Side-chain swaps in an antibody Fv modelled against a putative restriction endonuclease domain

The starting design is an antibody Fv that lays its third heavy-chain loop along an exposed strand of the target, a putative restriction endonuclease domain-containing protein from Gammaproteobacteria. Its other two heavy-chain loops cover an adjoining hydrophobic surface.

Target: MIALLLIEVADSSYRYDQKTKIPLYARHSIAEVWLFDLTHQSVEVYNAPQPSGYSQRQIARAGQQLSPRLLPKVVVNLTELFEP

Starting design: VH: EVQLVESGAEVKKPGASVKVSCKASGYRFRFGDIHWVRQAPGQRLEWMGWIIILLNLAKYSQKFQDRVTITRDTSASTAYMELSSLRSEDTAIYYCARRDKNQILIDPDLAAASLRYWGQGTLVTVSS VL: QSALTQPASVSGSPGQSITISCTGTSSDDGIFNAVSWFQQHPGKAPKLMLYDFSKRPSGVSSRFSGSKSGNTASLTISGLQAEDEADYYCSSVQDDATVVFGGGTKLTVL

Here is the predicted structure of the unmutated complex.
Amino acid sequence: MIALLLIEVADSSYRYDQKTKIPLYARHSIAEVWLFDLTHQSVEVYNAPQPSGYSQRQIARAGQQLSPRLLPKVVVNLTELFEP
Amino acid sequence: EVQLVESGAEVKKPGASVKVSCKASGYRFRFGDIHWVRQAPGQRLEWMGWIIILLNLAKYSQKFQDRVTITRDTSASTAYMELSSLRSEDTAIYYCARRDKNQILIDPDLAAASLRYWGQGTLVTVSS
Amino acid sequence: QSALTQPASVSGSPGQSITISCTGTSSDDGIFNAVSWFQQHPGKAPKLMLYDFSKRPSGVSSRFSGSKSGNTASLTISGLQAEDEADYYCSSVQDDATVVFGGGTKLTVL
């Protein structure tokens, strides 16, 4: 079976460790990755995996909504998520 | 420390519904998952379903999918399992449980068999 | 529908090693993945002893070890102790991301 979405959560102490795994996920054909950065209140979204890494990357912040590419009816509201 | 605390025991009549709560603490609830597992007296553990909290996305065992609903309230750090159309064979202890890791994967190869943290169990008795 | 088969009971004497098996009934792919082992004492919630066939969570004694051969996972308890007397369940992840438990094995320490 093909993984549809991987979600990683990082605070300031683990951000570099989590980010070094992103190319590995691309090599294993994980379709979409969300990396939550709780320190900067942002989400990096990676799509289109290739052997060299993901060819698409975007950043989302409070005020935006996210949906997984392959689960479009699932909606995550970033404003509510990042509020304390 | 991670804790899962379930609601108290319930006595129900056949045909009723029951809703068991599972209040979580000690971790970032919205980035986790909650599984529900029941155990009838003297019987094996039986997986009912799970919910990915962040996505509000639940998945159910085929046996229960017509009668079970798993939901959550992120502001209360609480997950719920509601079982409808109760029968006497639904008499069981109902557990909530959580994986050891905060990483969420929607992938069978990394699915949540590593249920590290368990609630104390909620006895639901169904009798006429 | 997949099933995991465990022996109904096993027994051993203090200090011995014992092994509990967990056998899947399907082919190599899909339904025999991410096998975990749980210990359950009477009246208590299950406790995770091993995951992913052989990985030990923190706080679990190294006397508990696991292995896989084909469609059979094994839990081995070395240096058997009285407190090891309990029910033991294996679990596996299905192709559809659902979980199944084995029927359980009662371990008696004589």

All structures and binding changes here come from computational prediction, not from measurement. Residues are numbered sequentially along each chain, without an antibody numbering scheme. Each design is made from the best so far, called the template.

Design 1 swaps heavy-chain Arg30 to Leu, heavy-chain Gln103 to Tyr and light-chain Asp95 to Ser. Arg30 hydrogen-bonds to the backbone of target Glu80 and Leu81, Gln103 to target Glu8 and Tyr25, and Asp95 grazes target Met1. Relative to the template, the result is predicted to be a roughly equivalent binder. Leu30 rests on target Leu81 and Tyr103 on target Leu6 and Glu8, so packing may offset the lost hydrogen bonds.

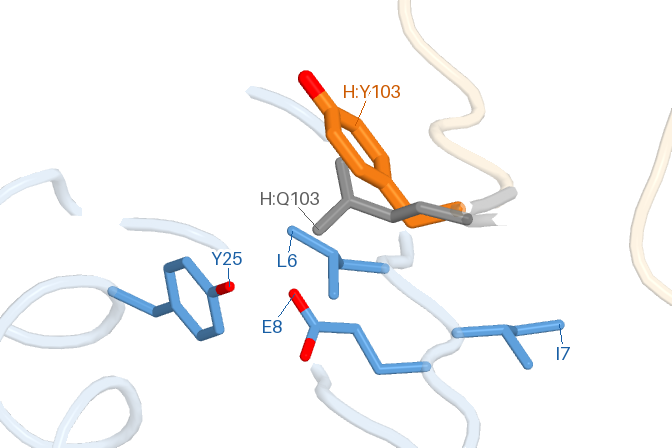
Heavy-chain Gln103 to Tyr, with the old side chain gray, the new one orange, and target Leu6, Glu8 and Tyr25 blue. Dashes in these pictures mark polar contacts in a single prediction; the description keeps to bonds found in a majority of the models.

Design 2 swaps heavy-chain Arg28 to Asn, Leu54 to Lys, Ile104 to His and Leu105 to Ile. Arg28 forms a salt bridge with target Asp11, Leu54 sits among target Ile7, Phe36, Val76 and Leu81, and the other two lie on the strand. Predicted engagement fades sharply. No reliable pose emerges, and burying lysine's charge among hydrophobic side chains is one plausible cause.

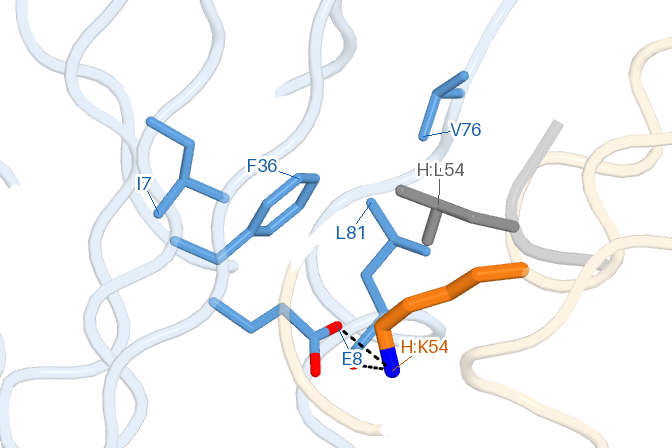
Heavy-chain Leu54 to Lys near target Ile7, Phe36 and Leu81.

Design 3 swaps heavy-chain Phe31 to Ile, Leu54 to Ile, Leu55 to Trp and Leu105 to Met. Phe31 and Leu54 share target Phe36 and Leu81, Leu55 touches target Ile7 and Val74, and Leu105 target Leu6. So edited, the Fv is expected to bind about as strongly. The pose shifts and loses the salt bridge, while Trp55 spreads over target Leu4 to Leu6, Trp34, Pro68 and Leu71, perhaps compensating.

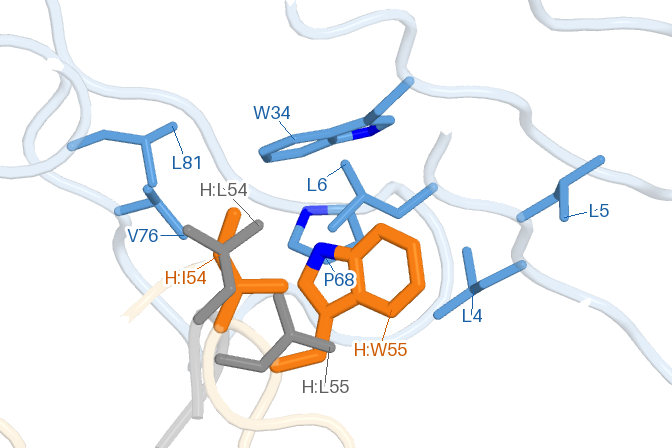
Heavy-chain Leu55 to Trp and Leu54 to Ile near target Leu5, Trp34 and Leu81.

Design 4 swaps heavy-chain Phe31 to Met, Leu54 to Gln, Leu55 to Met and Ile104 to Val. The first three cover the hydrophobic surface, and Ile104 pairs backbones with target Ile7. In the model it performs far worse than the template. Its placement is uncertain, but polar Gln54 probably suits the hydrophobic surroundings poorly.

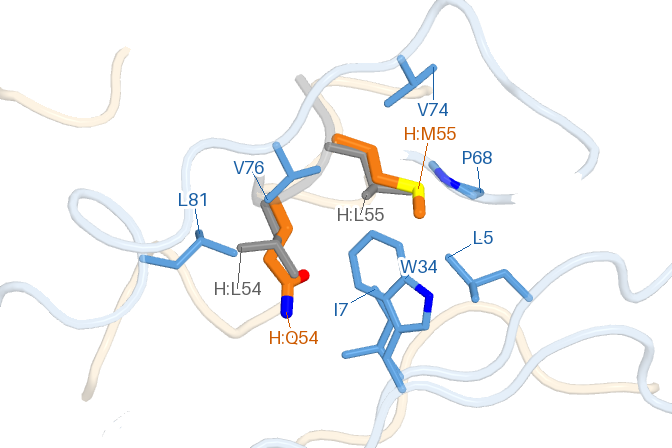
Heavy-chain Leu55 to Met and Leu54 to Gln near target Ile7, Trp34 and Val76.

Design 5 swaps heavy-chain Leu55 to Tyr, Gln103 to Glu and Leu105 to Thr, at contacts with target Ile7, Glu8 and Leu6 respectively. The predicted verdict is much weaker binding. With no dependable pose, the cause is open, though Glu103 could repel target Glu8.

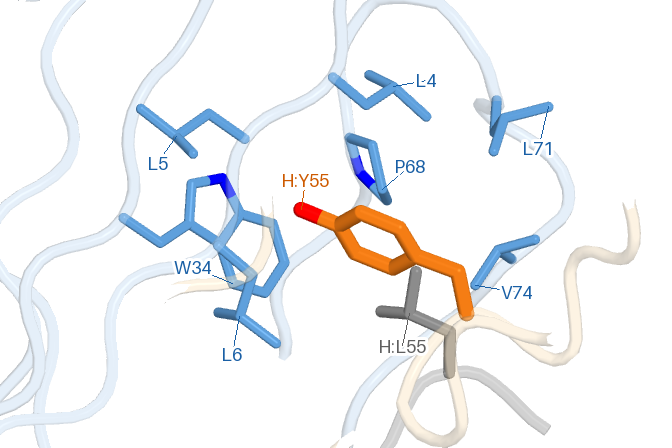
Heavy-chain Leu55 to Tyr near target Leu5, Trp34 and Val74.

Design 6 swaps heavy-chain Arg30 to Ser, Gln103 to Gly and Asp107 to Gly, shrinking residues that touch target Leu81, Glu8 and Ala3. Computationally, it binds comparably to the template. The replacements make little or no contact and the heavy-chain Arg28 salt bridge lapses, suggesting that these polar interactions are dispensable.

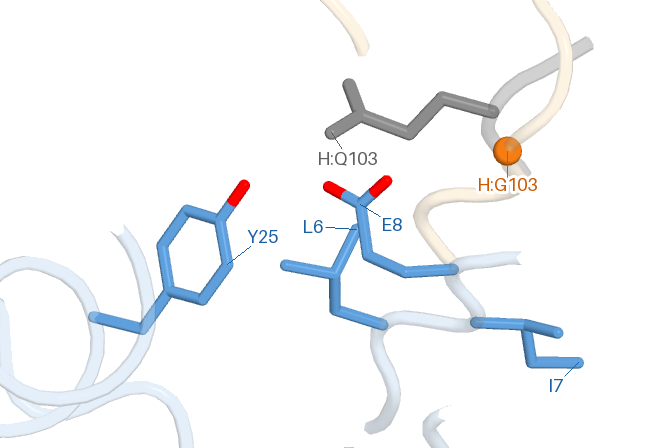
Heavy-chain Gln103 to Gly near target Ile7, Glu8 and Tyr25.

Design 7 swaps heavy-chain Ile106 to Leu and Leu110 to Tyr, and light-chain Ile31 to Asn and Val93 to Gly. Only Ile106 has steady contacts, pairing backbones with target Leu4 and Leu5 and packing against the latter. The swaps make a better predicted binder, which becomes the template. Leu106 keeps the pairing and reaches target Leu71, Tyr110 brushes target Met1, and heavy-chain Pro108 gains target Leu4. The loop may seat more snugly, though no single swap can be credited.

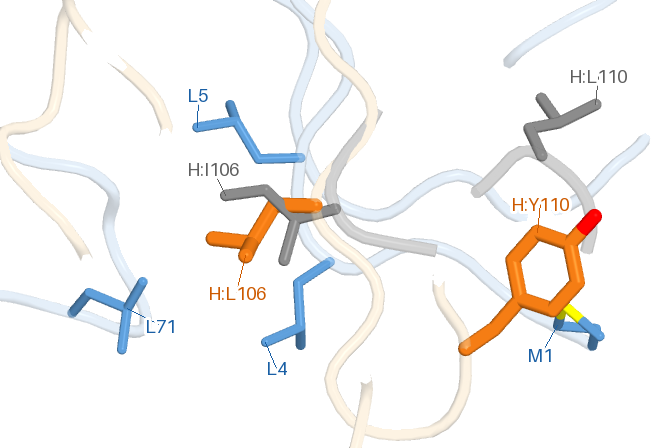
Heavy-chain Ile106 to Leu and Leu110 to Tyr near target Met1, Leu5 and Leu71.

Design 8 swaps heavy-chain Arg30 to Asn, Ile34 to Met and Asp107 to Gly. Arg30 bonds to target Leu81, Ile34 has no lasting contact, and Asp107 touches target Met1 and Ala3. Modelled engagement remains about steady. Asn30 still meets Leu81 and Gly107 skims the target, again implying that neither charge is essential.

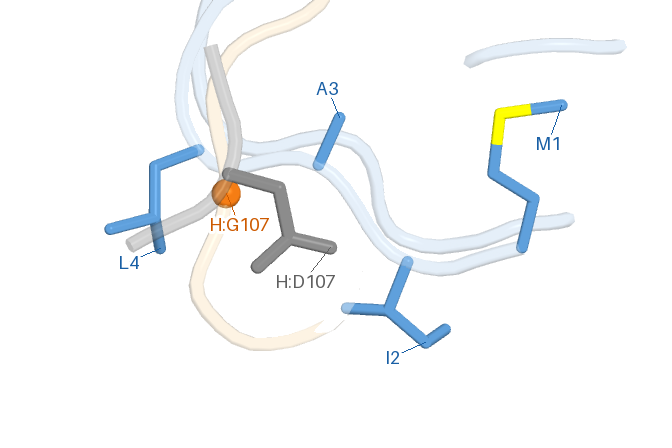
Heavy-chain Asp107 to Gly near target Met1, Ile2 and Ala3.

Design 9 swaps heavy-chain Arg30 to Tyr, Phe31 to Tyr and Leu54 to Ile. All three touch target Leu81, and Phe31 also meets target Val9, Phe36 and Leu38. With these swaps, the Fv is expected to bind far less strongly. Tyr30 disengages, Ile54 loses target Val76, and Tyr31 keeps only Val9, possibly because its hydroxyl is hard to bury.

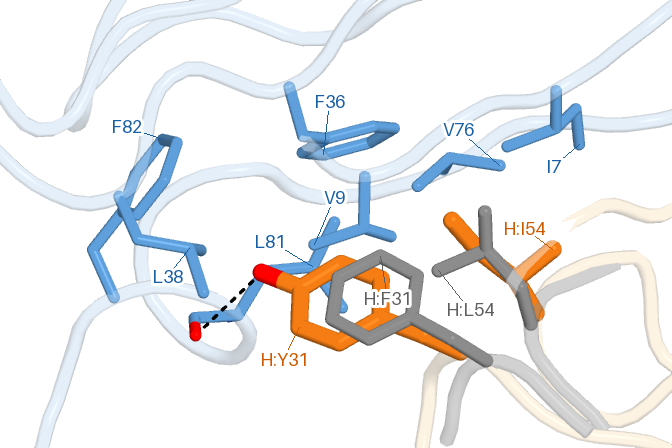
Heavy-chain Leu54 to Ile and Phe31 to Tyr near target Val9, Phe36 and Leu81.

Design 10 swaps heavy-chain Arg28 to Leu, Arg30 to Asn, Phe31 to Gln and Leu106 to Tyr. The first three cover target Leu38 and Leu81 between them, while Leu106 pairs with the strand. Its predicted performance falls far below the template's. Gln31 retains only target Val9, and Tyr106 loses the backbone bond to target Leu4, so both regions probably loosen.

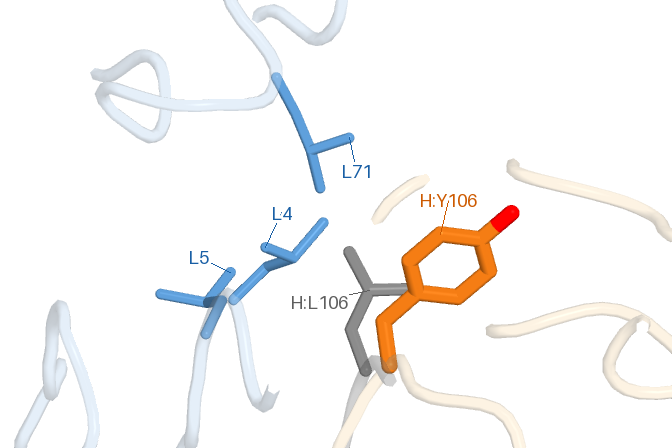
Heavy-chain Leu106 to Tyr near target Leu4, Leu5 and Leu71.

Design 11 swaps heavy-chain Phe31 to Leu, Asp107 to Ala and Tyr110 to Phe. Phe31 occupies the hydrophobic surface, and the other two lie by target Met1. The computed verdict is weaker binding. Ala107 and Phe110 both touch Met1, but Leu31 misses target Leu38, perhaps filling the space less fully than a ring.

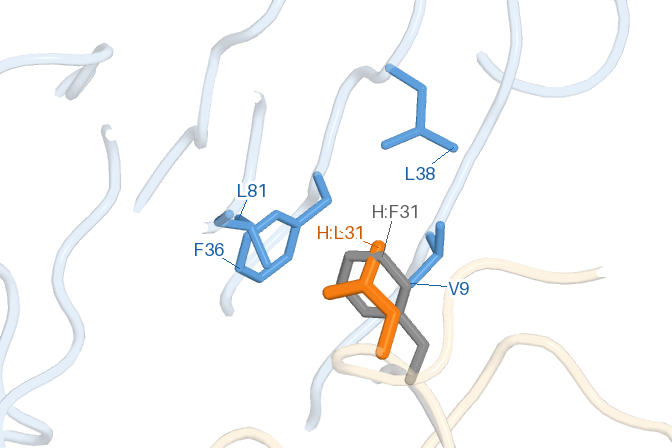
Heavy-chain Phe31 to Leu near target Val9, Phe36 and Leu38.

Design 12 swaps heavy-chain Phe31, Leu55 and Asp107 each to Tyr, at contacts that include target Phe36, Val74 and Ala3 respectively. Computationally, it compares very unfavorably with the template. It finds no convincing pose, and hydroxyls at hydrophobic positions 31 and 55 may be responsible.

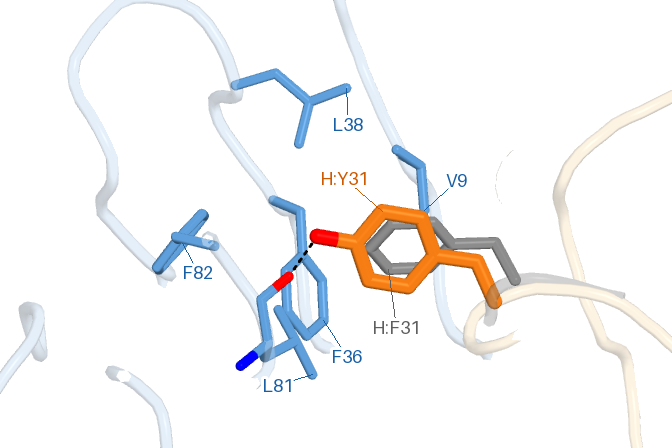
Heavy-chain Phe31 to Tyr near target Val9, Phe36 and Leu38.

Design 13 swaps heavy-chain Leu54 to Gln, Ile104 to Leu and Tyr110 to Ser. Leu54 nestles by target Phe36, Ile104 pairs with target Ile7, and Tyr110 grazes target Met1. The result is a much poorer predicted binder than the template. Leu104 preserves the pairing, but Ser110 disengages and Gln54 touches only target Leu81, consistent with position 54 needing a nonpolar side chain.

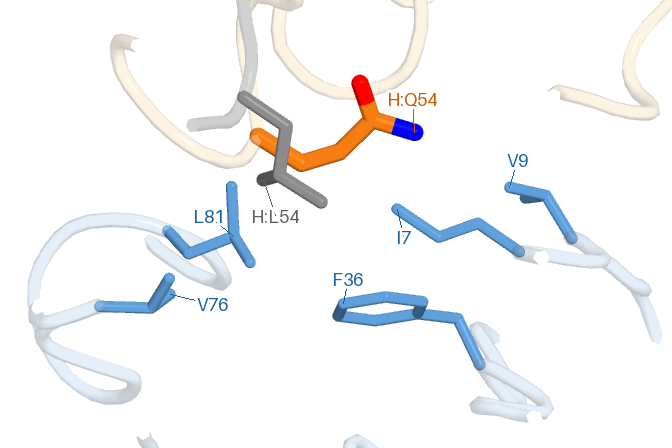
Heavy-chain Leu54 to Gln near target Ile7, Phe36 and Leu81.

Design 14 swaps heavy-chain Phe31 to Leu, Ile104 to Tyr and Asp107 to Glu, where the old residues touch target Leu38, Ile7 and Ala3, among others. Engagement is predicted to fade greatly. Leu31 again misses Leu38, Tyr104 keeps its backbone bond without packing against Ile7, and Glu107 makes only glancing contact. The lost hydrophobic packing is a likely cost.

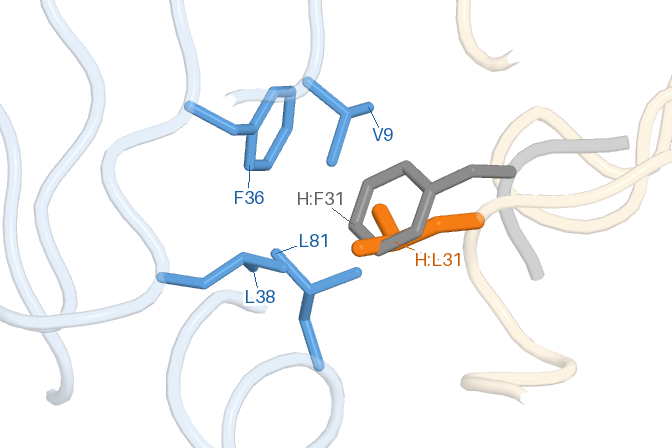
Heavy-chain Phe31 to Leu near target Phe36, Leu38 and Leu81.

Design 15 swaps heavy-chain Arg99 to Pro, Gln103 to Tyr and Asp107 to Gly. Arg99 has no steady contact, Gln103 hydrogen-bonds to target Glu8, and Asp107 touches target Met1 and Ala3. So edited, the Fv is expected to bind more strongly, and it becomes the template. Tyr103 lies across target Leu6 and Glu8, heavy-chain Leu54 gains target Trp34, and heavy-chain Pro108 trades target Leu4 for Met1. Tyr103 and Gly107 appeared earlier in neutral designs, so loop shaping by Pro99, or the combination, may be responsible.

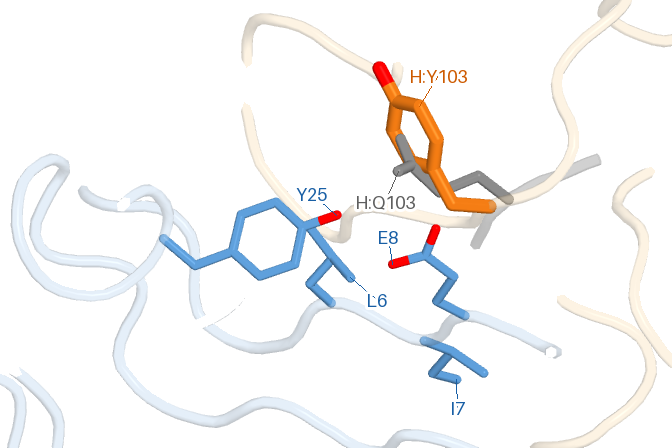
Heavy-chain Gln103 to Tyr near target Leu6, Glu8 and Tyr25.

Design 16 swaps heavy-chain Leu54 to Ile, heavy-chain Ala113 to Ser and light-chain Phe53 to Val. Only Leu54 has lasting contacts, with target Ile7, Trp34, Phe36, Val76 and Leu81. In the model this design outperforms the template and replaces it. Ile54 keeps just Phe36 and Leu81, while heavy-chain Leu55 gains target Leu5. The contacts do not readily explain the improvement.

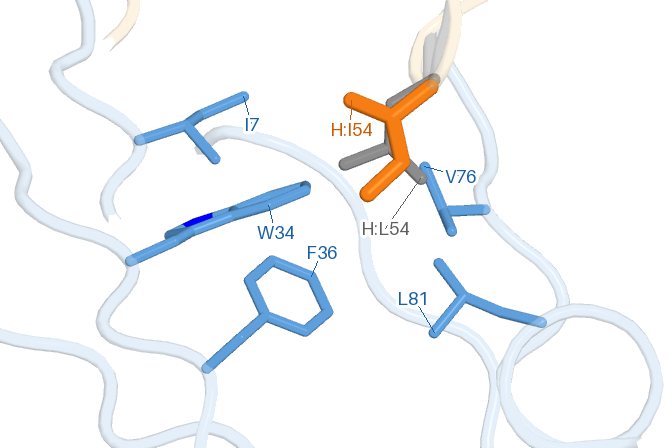
Heavy-chain Leu54 to Ile near target Trp34, Phe36 and Leu81.

Design 17 swaps heavy-chain Arg30 to Ile, Phe31 to Thr and Leu105 to Gly. Arg30 bonds to target Leu81, Phe31 covers target Val9, Phe36 and Leu38, and Leu105 meets target Leu6 and Ile30. The predicted verdict is greatly weakened binding. The pose shifts, Thr31 holds only Val9, and the other two replacements scarcely reach the target, probably leaving too little hydrophobic anchoring.

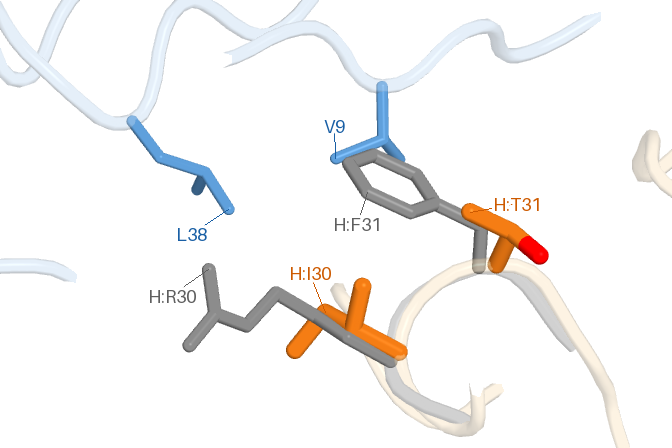
Heavy-chain Phe31 to Thr and Arg30 to Ile near target Val9 and Leu38, with the old binder laid onto the new pose.

Design 18 swaps heavy-chain Arg30 to Ala, Tyr103 to Thr, Leu106 to Ala and Pro108 to Ile, at contacts including target Leu81, Glu8, Leu4 and Met1 respectively. Computationally, it binds far less favorably than the template. Thr103 hydrogen-bonds to Glu8 and Ala106 keeps the strand pairing, but Ile108 loses contact and the salt bridge disappears. Backbone pairing alone appears insufficient.

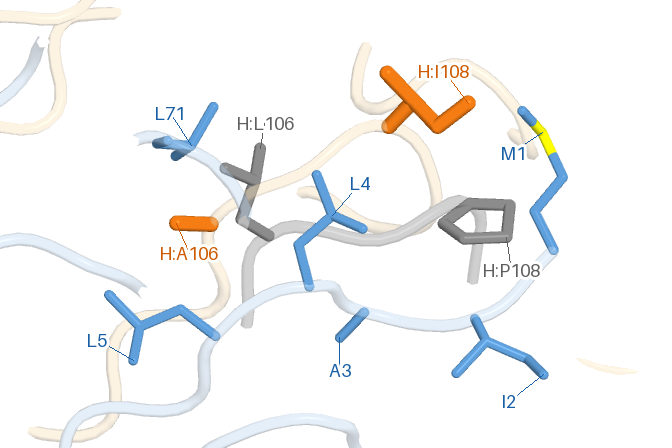
Heavy-chain Leu106 to Ala and Pro108 to Ile near target Met1, Ile2 and Leu4.

The best is design 16, which carries the swaps of designs 7 and 15 as well as its own. It is predicted to bind far better than the start, with a confidently modelled interface.

Final design: VH: EVQLVESGAEVKKPGASVKVSCKASGYRFRFGDIHWVRQAPGQRLEWMGWIIIILNLAKYSQKFQDRVTITRDTSASTAYMELSSLRSEDTAIYYCARPDKNYILLGPDYAASSLRYWGQGTLVTVSS VL: QSALTQPASVSGSPGQSITISCTGTSSDDGNFNAVSWFQQHPGKAPKLMLYDVSKRPSGVSSRFSGSKSGNTASLTISGLQAEDEADYYCSSGQDDATVVFGGGTKLTVL

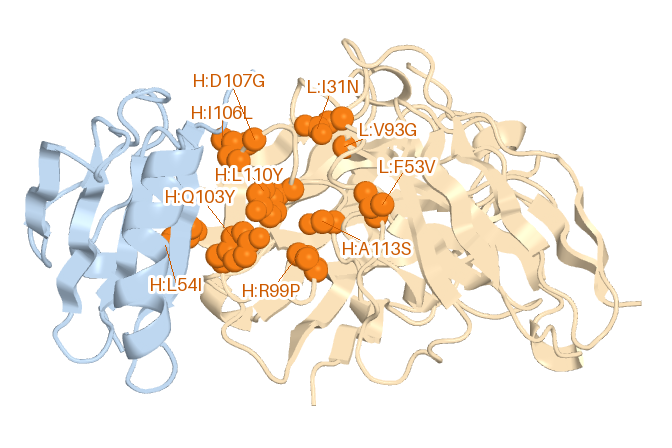
The final complex, with the target pale blue, the binder pale orange, and side chains that differ from the start as orange spheres.

The predictions favor a binder that pairs backbones with target Leu4, Leu5 and Ile7, here through heavy-chain Ile104 and Leu106, and adds hydrophobic packing from heavy-chain Leu105 and Pro108. On the surface around target Val9, Trp34, Phe36, Leu38 and Leu81, they favor heavy-chain Phe31, Leu or Ile at 54, and a nonpolar residue such as Leu at 55. Heavy-chain positions 30 and 103 are more permissive, and Gly suits 107.

Although every design combines several swaps, the patterns to avoid on the heavy chain are polar groups at 31 or 54, Tyr at 55, an acid facing target Glu8, replacement of Ile104, and small side chains at 105 or 106.